Client: The target is a bacterial ferredoxin: MPYLKFLKAGVTVHFDTSIRLLELDEHVTFGCRAGNCGACTIRVVEGHQHLSATTPREKRLFTLTGETDPSVRLACQCKAYGDVVLHEIN

The starting nanobody is: QVQLAESGGGLVQPGGSLRLSCSASGGIDDIVYNGWYRQAPGKQRELVASIIEIEGPETNYADSVKGRFTISRDNVEKRVYLEMNNLKPEDTAVYYCNAIDRRNDYWGQGTQVTVSS

Backbone model:
Amino acid sequence: MPYLKFLKAGVTVHFDTSIRLLELDEHVTFGCRAGNCGACTIRVVEGHQHLSATTPREKRLFTLTGETDPSVRLACQCKAYGDVVLHEIN
Amino acid sequence: QVQLAESGGGLVQPGGSLRLSCSASGGIDDIVYNGWYRQAPGKQRELVASIIEIEGPETNYADSVKGRFTISRDNVEKRVYLEMNNLKPEDTAVYYCNAIDRRNDYWGQGTQVTVSS
Repeated sequence: MPYLKFLKAGVTVHFDTSIRLLELDEHVTFGCRAGNCGACTIRVVEGHQHLSATTPREKRLFTLTGETDPSVRLACQCKAYGDVVLHEIN
Repeated sequence: QVQLAESGGGLVQPGGSLRLSCSASGGIDDIVYNGWYRQAPGKQRELVASIIEIEGPETNYADSVKGRFTISRDNVEKRVYLEMNNLKPEDTAVYYCNAIDRRNDYWGQGTQVTVSS
């Protein structure tokens, strides 16, 4: 089974084929849940190829905030299809 | 607070071996991720090898180094190693040690590895 590892919380979540990170509000802090506020910011440590593509909402927010690190994502905009290791940023 | 220091880099001939060491001081007991990354001039930094300590140890390797490189962790000496065998010119890069605890992401300053005939 594929996994998500949350380095800050110290937990592993297993899933069958895919999971939306929005479903994991026990492990990630969410605000607007629509890509507008950045409360759910994560850094992808490994497995970025297993995440859905960066959304237009993410690109807009990152441009506005000056975020240039390509490993930074908004969890509310992510769906995982394979193993991912992430570090919660807040 | 964790401080990282790399050593063991240098100039080596193709087919040679090097052992990189990364020492960590401070709160090493909370480190849940150790990684070695490398960056060649004009290229993006890439993962070489990692150890993940979430719910038991797991190791991962870049395909380009599988079977040649070995990552290991010595919890008594508080060190992380990268043993590099059968080195190739394409392994030439600055190698960085990475450690992540539950709160912070730490990086070393890097050590140069040059593989040249």

Consultant: All structures and binding effects discussed here come from computation, with none measured.

Client: Numbering straight along each chain, say we change the binder's tyrosine 33 to phenylalanine, isoleucine 54 to valine and arginine 102 to serine. Gain, loss, or no real change?

Consultant: Tyr33, in CDR1, hydrogen-bonds to the target's Glu46 and rests against Leu7 and Val45. Ile54, in CDR2, contacts Leu7, Gly10 and Val11, its backbone bonding to Lys5. Arg102, in CDR3, bonds to Ala9's backbone. The prediction is a loss, with no reliable pose. Removing hydrogen-bonding groups may contribute, but no single replacement can be blamed.

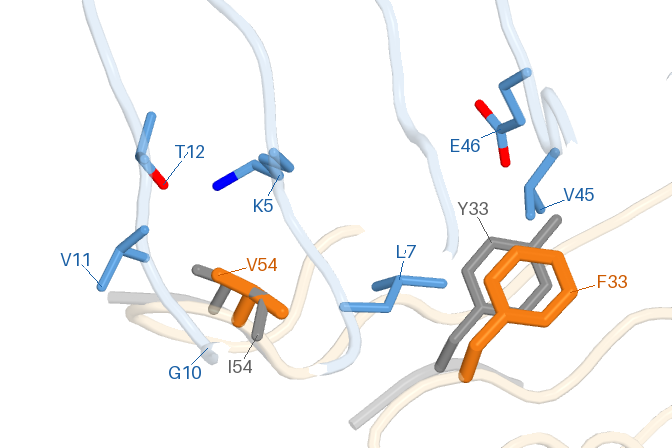
Isoleucine 54 to valine and tyrosine 33 to phenylalanine near Lys5, Leu7 and Glu46, with old side chains gray, new ones orange and target residues blue. Dashes in these pictures mark polar contacts in a single prediction; the discussion ignores those that don't recur across predictions.

Client: Does valine 32 to alanine, with isoleucine 100 to leucine and aspartate 101 to glycine, tend to improve or spoil binding?

Consultant: Val32 touches the target's Leu7, Ile100 sits against Leu7, Val45 and His87, and Asp101 grazes His87. The set is predicted to spoil it badly, leaving no trustworthy pose. It may disturb the hydrophobic fit around Leu7, or glycine may loosen CDR3.

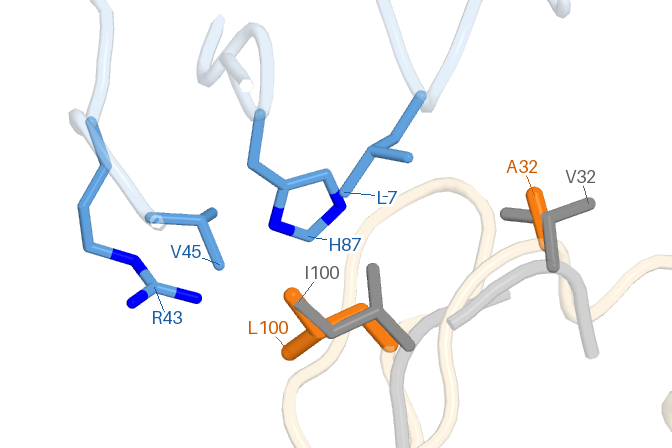
Isoleucine 100 to leucine and valine 32 to alanine, with the target's Leu7, Val45 and His87.

Client: What is your best estimate for isoleucine 52 to phenylalanine plus arginine 102 to valine?

Consultant: Ile52, in CDR2, leans on the target's Lys5, and Arg102 bonds to Ala9's backbone. Binding weakens greatly, by this estimate, and no dependable pose emerges. The ring may be too bulky, and valine's side chain cannot hydrogen-bond.

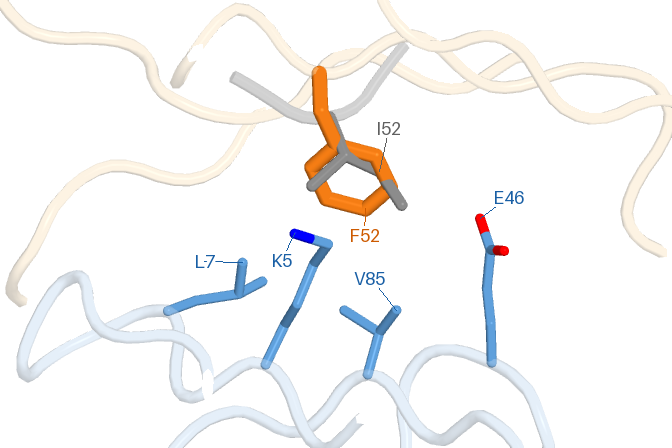
Isoleucine 52 to phenylalanine, laid onto the earlier pose near the target's Lys5, Leu7, Glu46 and Val85.

Client: Is binding impaired by glutamate 58 to tyrosine together with arginine 102 to lysine?

Consultant: Glu58, in CDR2, forms a salt bridge with the target's Lys5, while Arg102 has its Ala9 bond. Not at all; predicted binding is enhanced, and this becomes the current lead. Tyr58 lies against Lys5, Lys102 against Lys8, and the binder's backbone at 101 and 102 now bonds to His87. Better seating of CDR3 may help, as may a ring against lysine's hydrocarbon stem.

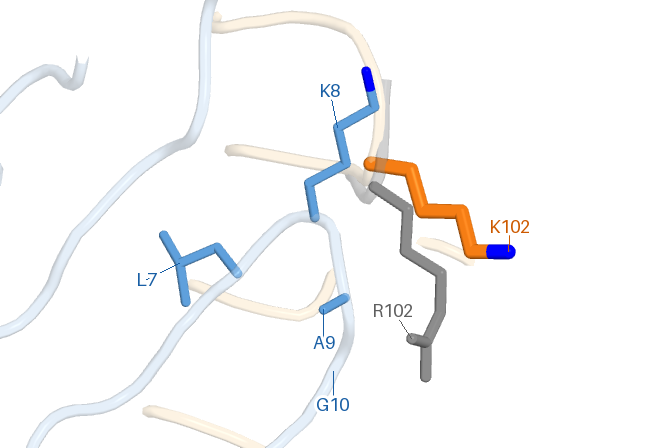
Arginine 102 to lysine, with the target's Leu7, Lys8, Ala9 and Gly10.

Client: Say we put serine 50 to phenylalanine into that lead. Gain, loss, or no real change?

Consultant: Ser50, in CDR2, hydrogen-bonds to the target's Glu46. A large predicted loss, without a credible pose. Phenylalanine removes that bond and probably crowds a charged group that needs polar partners.

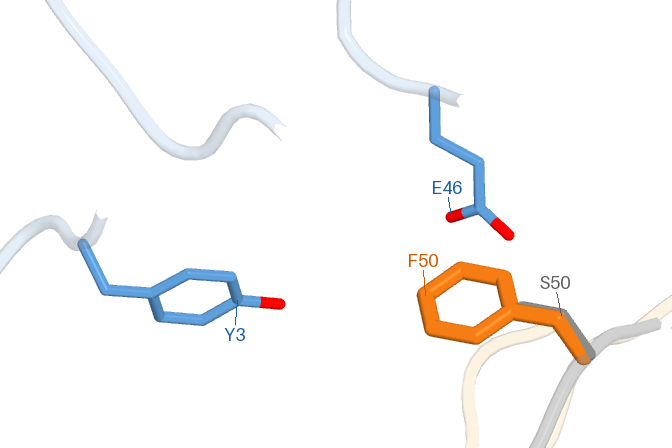
Serine 50 to phenylalanine, laid onto the earlier pose beside the target's Tyr3 and Glu46.

Client: Would isoleucine 54 to valine, glutamate 55 to serine and isoleucine 100 to threonine improve or spoil binding?

Consultant: Ile54 meets the target's Lys5, Gly10 and Val11, Glu55 touches Thr12, and Ile100 covers Leu7, Val45 and His87. They are expected to spoil it severely, and the pose is unresolved. Threonine's hydroxyl may suit that largely hydrophobic patch poorly, though the three effects cannot be separated.

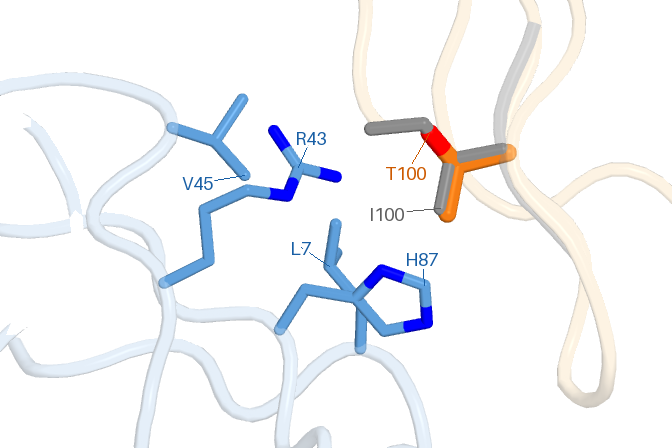
Isoleucine 100 to threonine, laid onto the earlier pose near the target's Leu7, Val45 and His87.

Client: Does tyrosine 33 to phenylalanine alone strengthen, weaken or preserve binding?

Consultant: In the current lead, Tyr33 contacts the target's Leu7, Val45, Glu46 and Val85, and hydrogen-bonds to Glu46. Binding weakens sharply, by this estimate. The binder takes a different pose, with Phe33 against Lys5 and Leu7. Only a hydroxyl is removed, so its bond to Glu46 likely helps fix the binder's orientation.

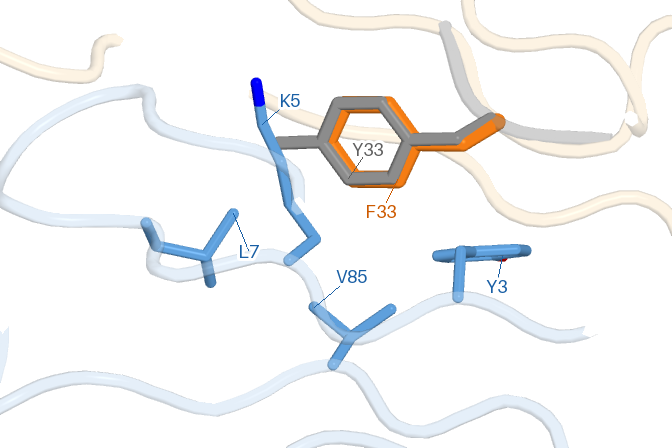
Tyrosine 33 to phenylalanine, with the old binder laid onto the new pose near the target's Lys5 and Leu7.

Client: Is binding impaired by asparagine 104 to isoleucine?

Consultant: Asn104, in CDR3, only brushes the target's His87. Yes, heavily impaired in the prediction, with no convincing pose. So slight a contact doesn't explain this; perhaps asparagine supports the loop's shape.

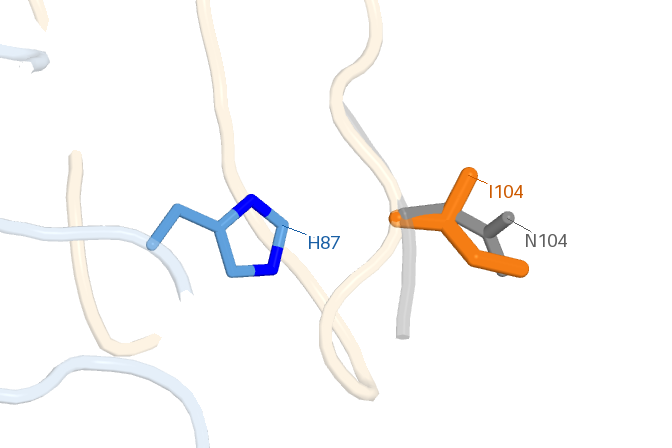
Asparagine 104 to isoleucine, laid onto the earlier pose beside the target's His87.

Client: Say we combine isoleucine 52 to tyrosine with glutamate 55 to threonine. Gain, loss, or no real change?

Consultant: Ile52 rests on the target's Lys5, and Glu55 on Thr12. A large loss is predicted, and the pose is uncertain. Both rounds with a ring at 52 fare badly, suggesting limited room, but each includes another replacement.

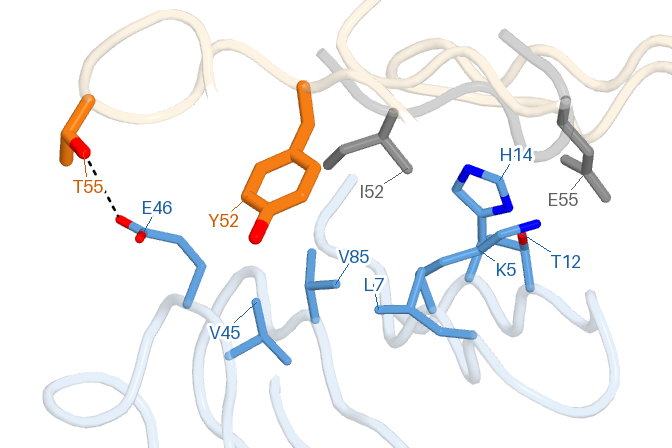
Isoleucine 52 to tyrosine and glutamate 55 to threonine, with the target's Lys5, Thr12 and Val85.

Client: Do valine 32 to leucine, tyrosine 58 to glutamine and aspartate 105 to glutamate tend to improve or spoil binding?

Consultant: Val32 touches the target's Leu7, Tyr58 lies on Lys5, and Asp105, in CDR3, forms a salt bridge with Arg43. They seem to do neither in the prediction, so the current lead stays. Leu32 keeps Leu7, Glu105 keeps the salt bridge, and Gln58 hydrogen-bonds to Tyr3. Preserving the chemistry at 32 and 105 probably helps, although gains and losses could be cancelling.

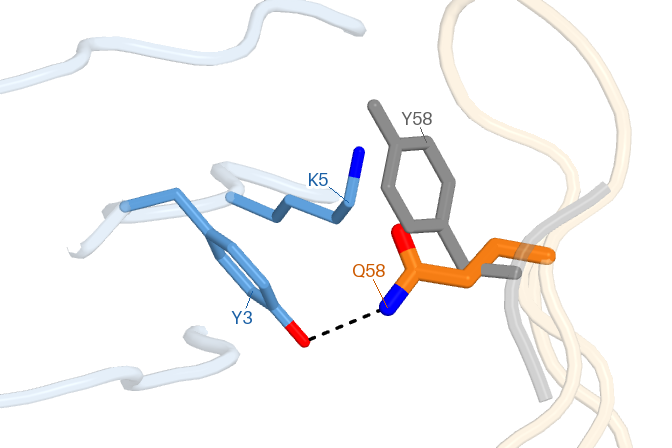
Tyrosine 58 to glutamine, with the target's Tyr3 and Lys5.

Client: What is your estimate for isoleucine 54 to valine, glutamate 55 to aspartate and arginine 103 to asparagine?

Consultant: Ile54 contacts the target's Gly10 and Val11 and bonds through its backbone to Lys5. Glu55 touches Thr12, and Arg103 skims His87. Binding strengthens, by this estimate, and all three enter the current lead. Val54 keeps those contacts and adds Leu7, Asp55 hydrogen-bonds to Thr12's side chain and backbone, and Asn103 lightly touches Lys8 and His87. The shorter acid may be better placed for Thr12, though credit is shared. Valine at 54 also appears in two losing rounds, so its companions seem to matter.

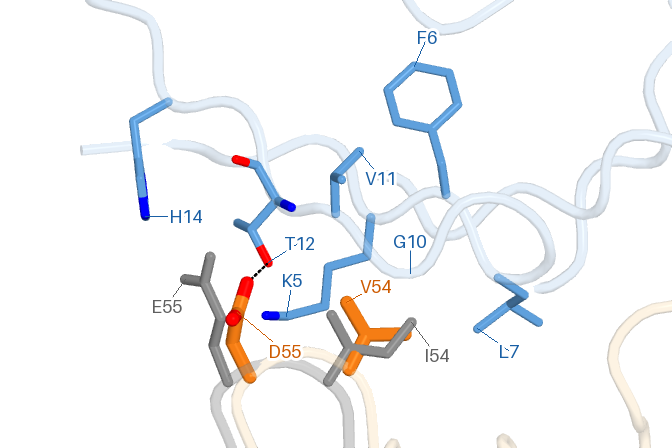
Isoleucine 54 to valine and glutamate 55 to aspartate, with the target's Lys5, Leu7, Val11 and Thr12.

Client: Is binding impaired by aspartate 101 to threonine?

Consultant: Asp101 bonds to the target's His87 through its backbone. No, computed binding is enhanced, making this the current lead. Thr101 keeps that bond, and the binder's Asn103 gains one to Lys8. The benefit looks indirect, perhaps from a branched, uncharged side chain settling CDR3.

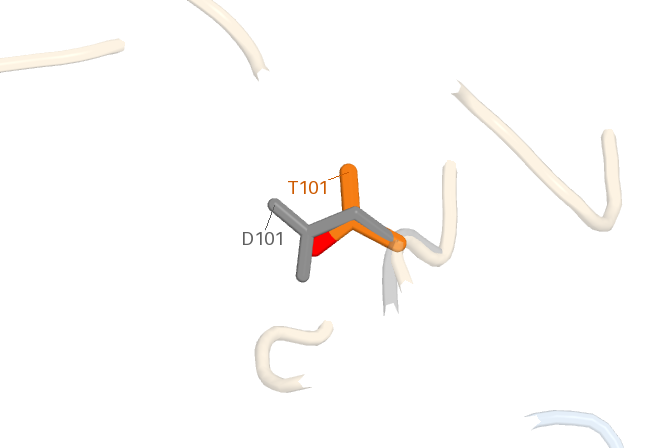
Aspartate 101 to threonine, with no target residue close enough to be drawn.

Client: Say we introduce tyrosine 58 to arginine. Gain, loss, or no real change?

Consultant: Tyr58 rests against the target's Lys5. A predicted loss. Arg58 contacts Tyr3 and forms a salt bridge with Asp83, but the binder's Val54 loses Leu7, Gly10 and its backbone bond to Lys5, which now bonds to the binder's Glu53. The new salt bridge apparently fails to repay this rearrangement of CDR2.

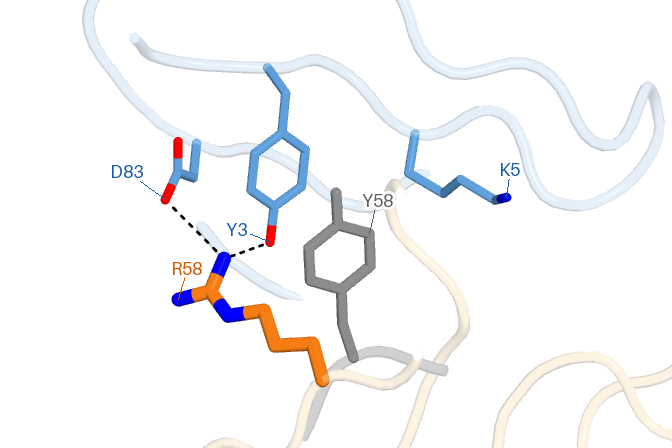
Tyrosine 58 to arginine, with the target's Tyr3, Lys5 and Asp83.

Client: Does aspartate 55 to proline tend to improve or spoil binding?

Consultant: Asp55 hydrogen-bonds to both the side chain and backbone of the target's Thr12. Proline is predicted to spoil binding badly. The pose changes, putting Pro55 against Ser71. Proline cannot make those side-chain bonds and may also distort the loop.

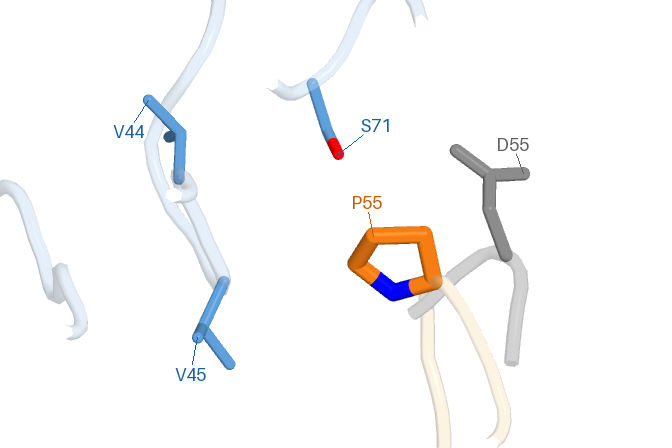
Aspartate 55 to proline, with the old binder laid onto the new pose near the target's Val44, Val45 and Ser71.

Client: Does aspartate 55 to valine strengthen, weaken or preserve binding?

Consultant: This removes the same Thr12 bonds. Binding weakens greatly, by this estimate. The binder shifts, Val55 scarcely reaches the target's Asp69 and Ser71, and the binder's Val54 loses its Lys5 bond and its Leu7 and Gly10 contacts. Valine is close to aspartate in size, so the missing carboxylate is a likely cause.

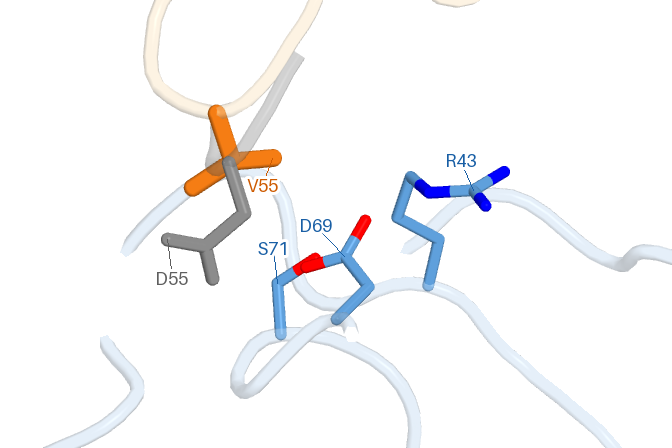
Aspartate 55 to valine, with the old binder laid onto the new pose near the target's Asp69 and Ser71.

Client: Is binding impaired by aspartate 55 to tyrosine?

Consultant: Again the starting point is Asp55 bonded to the target's Thr12. Yes, severely impaired in the prediction. Tyr55 lies against Asp69, Pro70 and Ser71 in a different pose. A hydroxyl on a large ring seems no substitute for a compact acid.

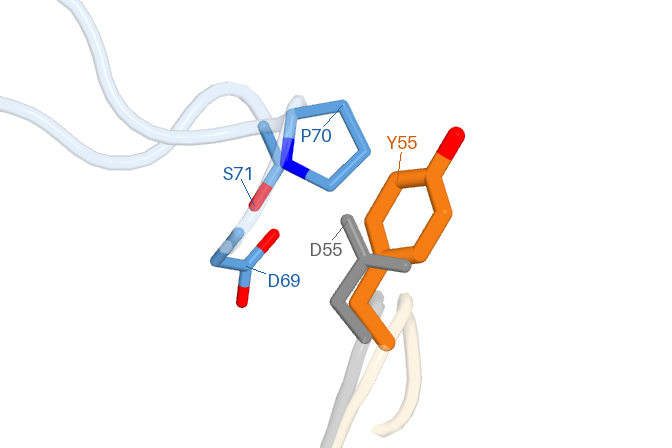
Aspartate 55 to tyrosine, with the old binder laid onto the new pose near the target's Asp69, Pro70 and Ser71.

Client: Which design comes out best overall?

Consultant: The lead from round twelve, carrying Val54, Asp55, Tyr58, Thr101, Lys102 and Asn103. Its predicted binding is far better than the start's, and its modelled interface is confident. The sequence is: QVQLAESGGGLVQPGGSLRLSCSASGGIDDIVYNGWYRQAPGKQRELVASIIEVDGPYTNYADSVKGRFTISRDNVEKRVYLEMNNLKPEDTAVYYCNAITKNNDYWGQGTQVTVSS

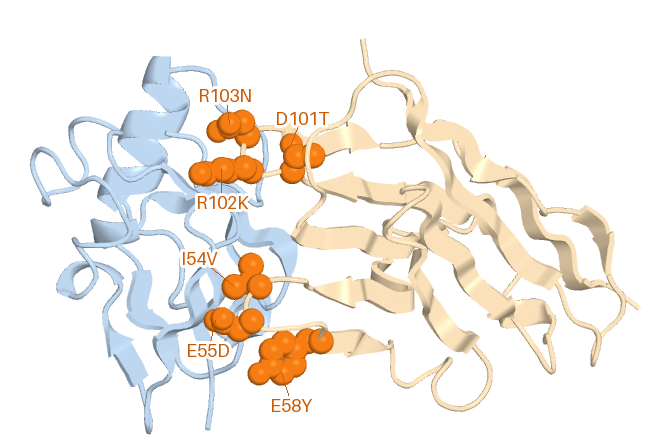
The whole final complex, target pale blue and binder pale orange, with side chains that differ from the start as orange spheres.

Client: What does this target want from a binder?

Consultant: The predictions favor polar partners for the target's Glu46: the binder's Tyr33, Ser50 and framework Asn60. Beside them, they favor aliphatic side chains at 32, 52, 54 and 100, covering the target's Leu7, Val11, Val45 and Val85.

In CDR2, they favor a backbone bond from 54 to the target's Lys5, an acid at 55, preferably aspartate, facing Thr12, and tyrosine at 58, with glutamine tolerated in combination. In CDR3, they favor Thr101 and Lys102 bonding through their backbones to the target's His87, Asn103 reaching Lys8, and an acid at 105 for Arg43.

They argue against phenylalanine at 33 or 50, proline, valine or tyrosine at 55, arginine at 58 and isoleucine at 104. Rings at 52 and departures from isoleucine at 100 also look unfavorable, though those appear only alongside other replacements.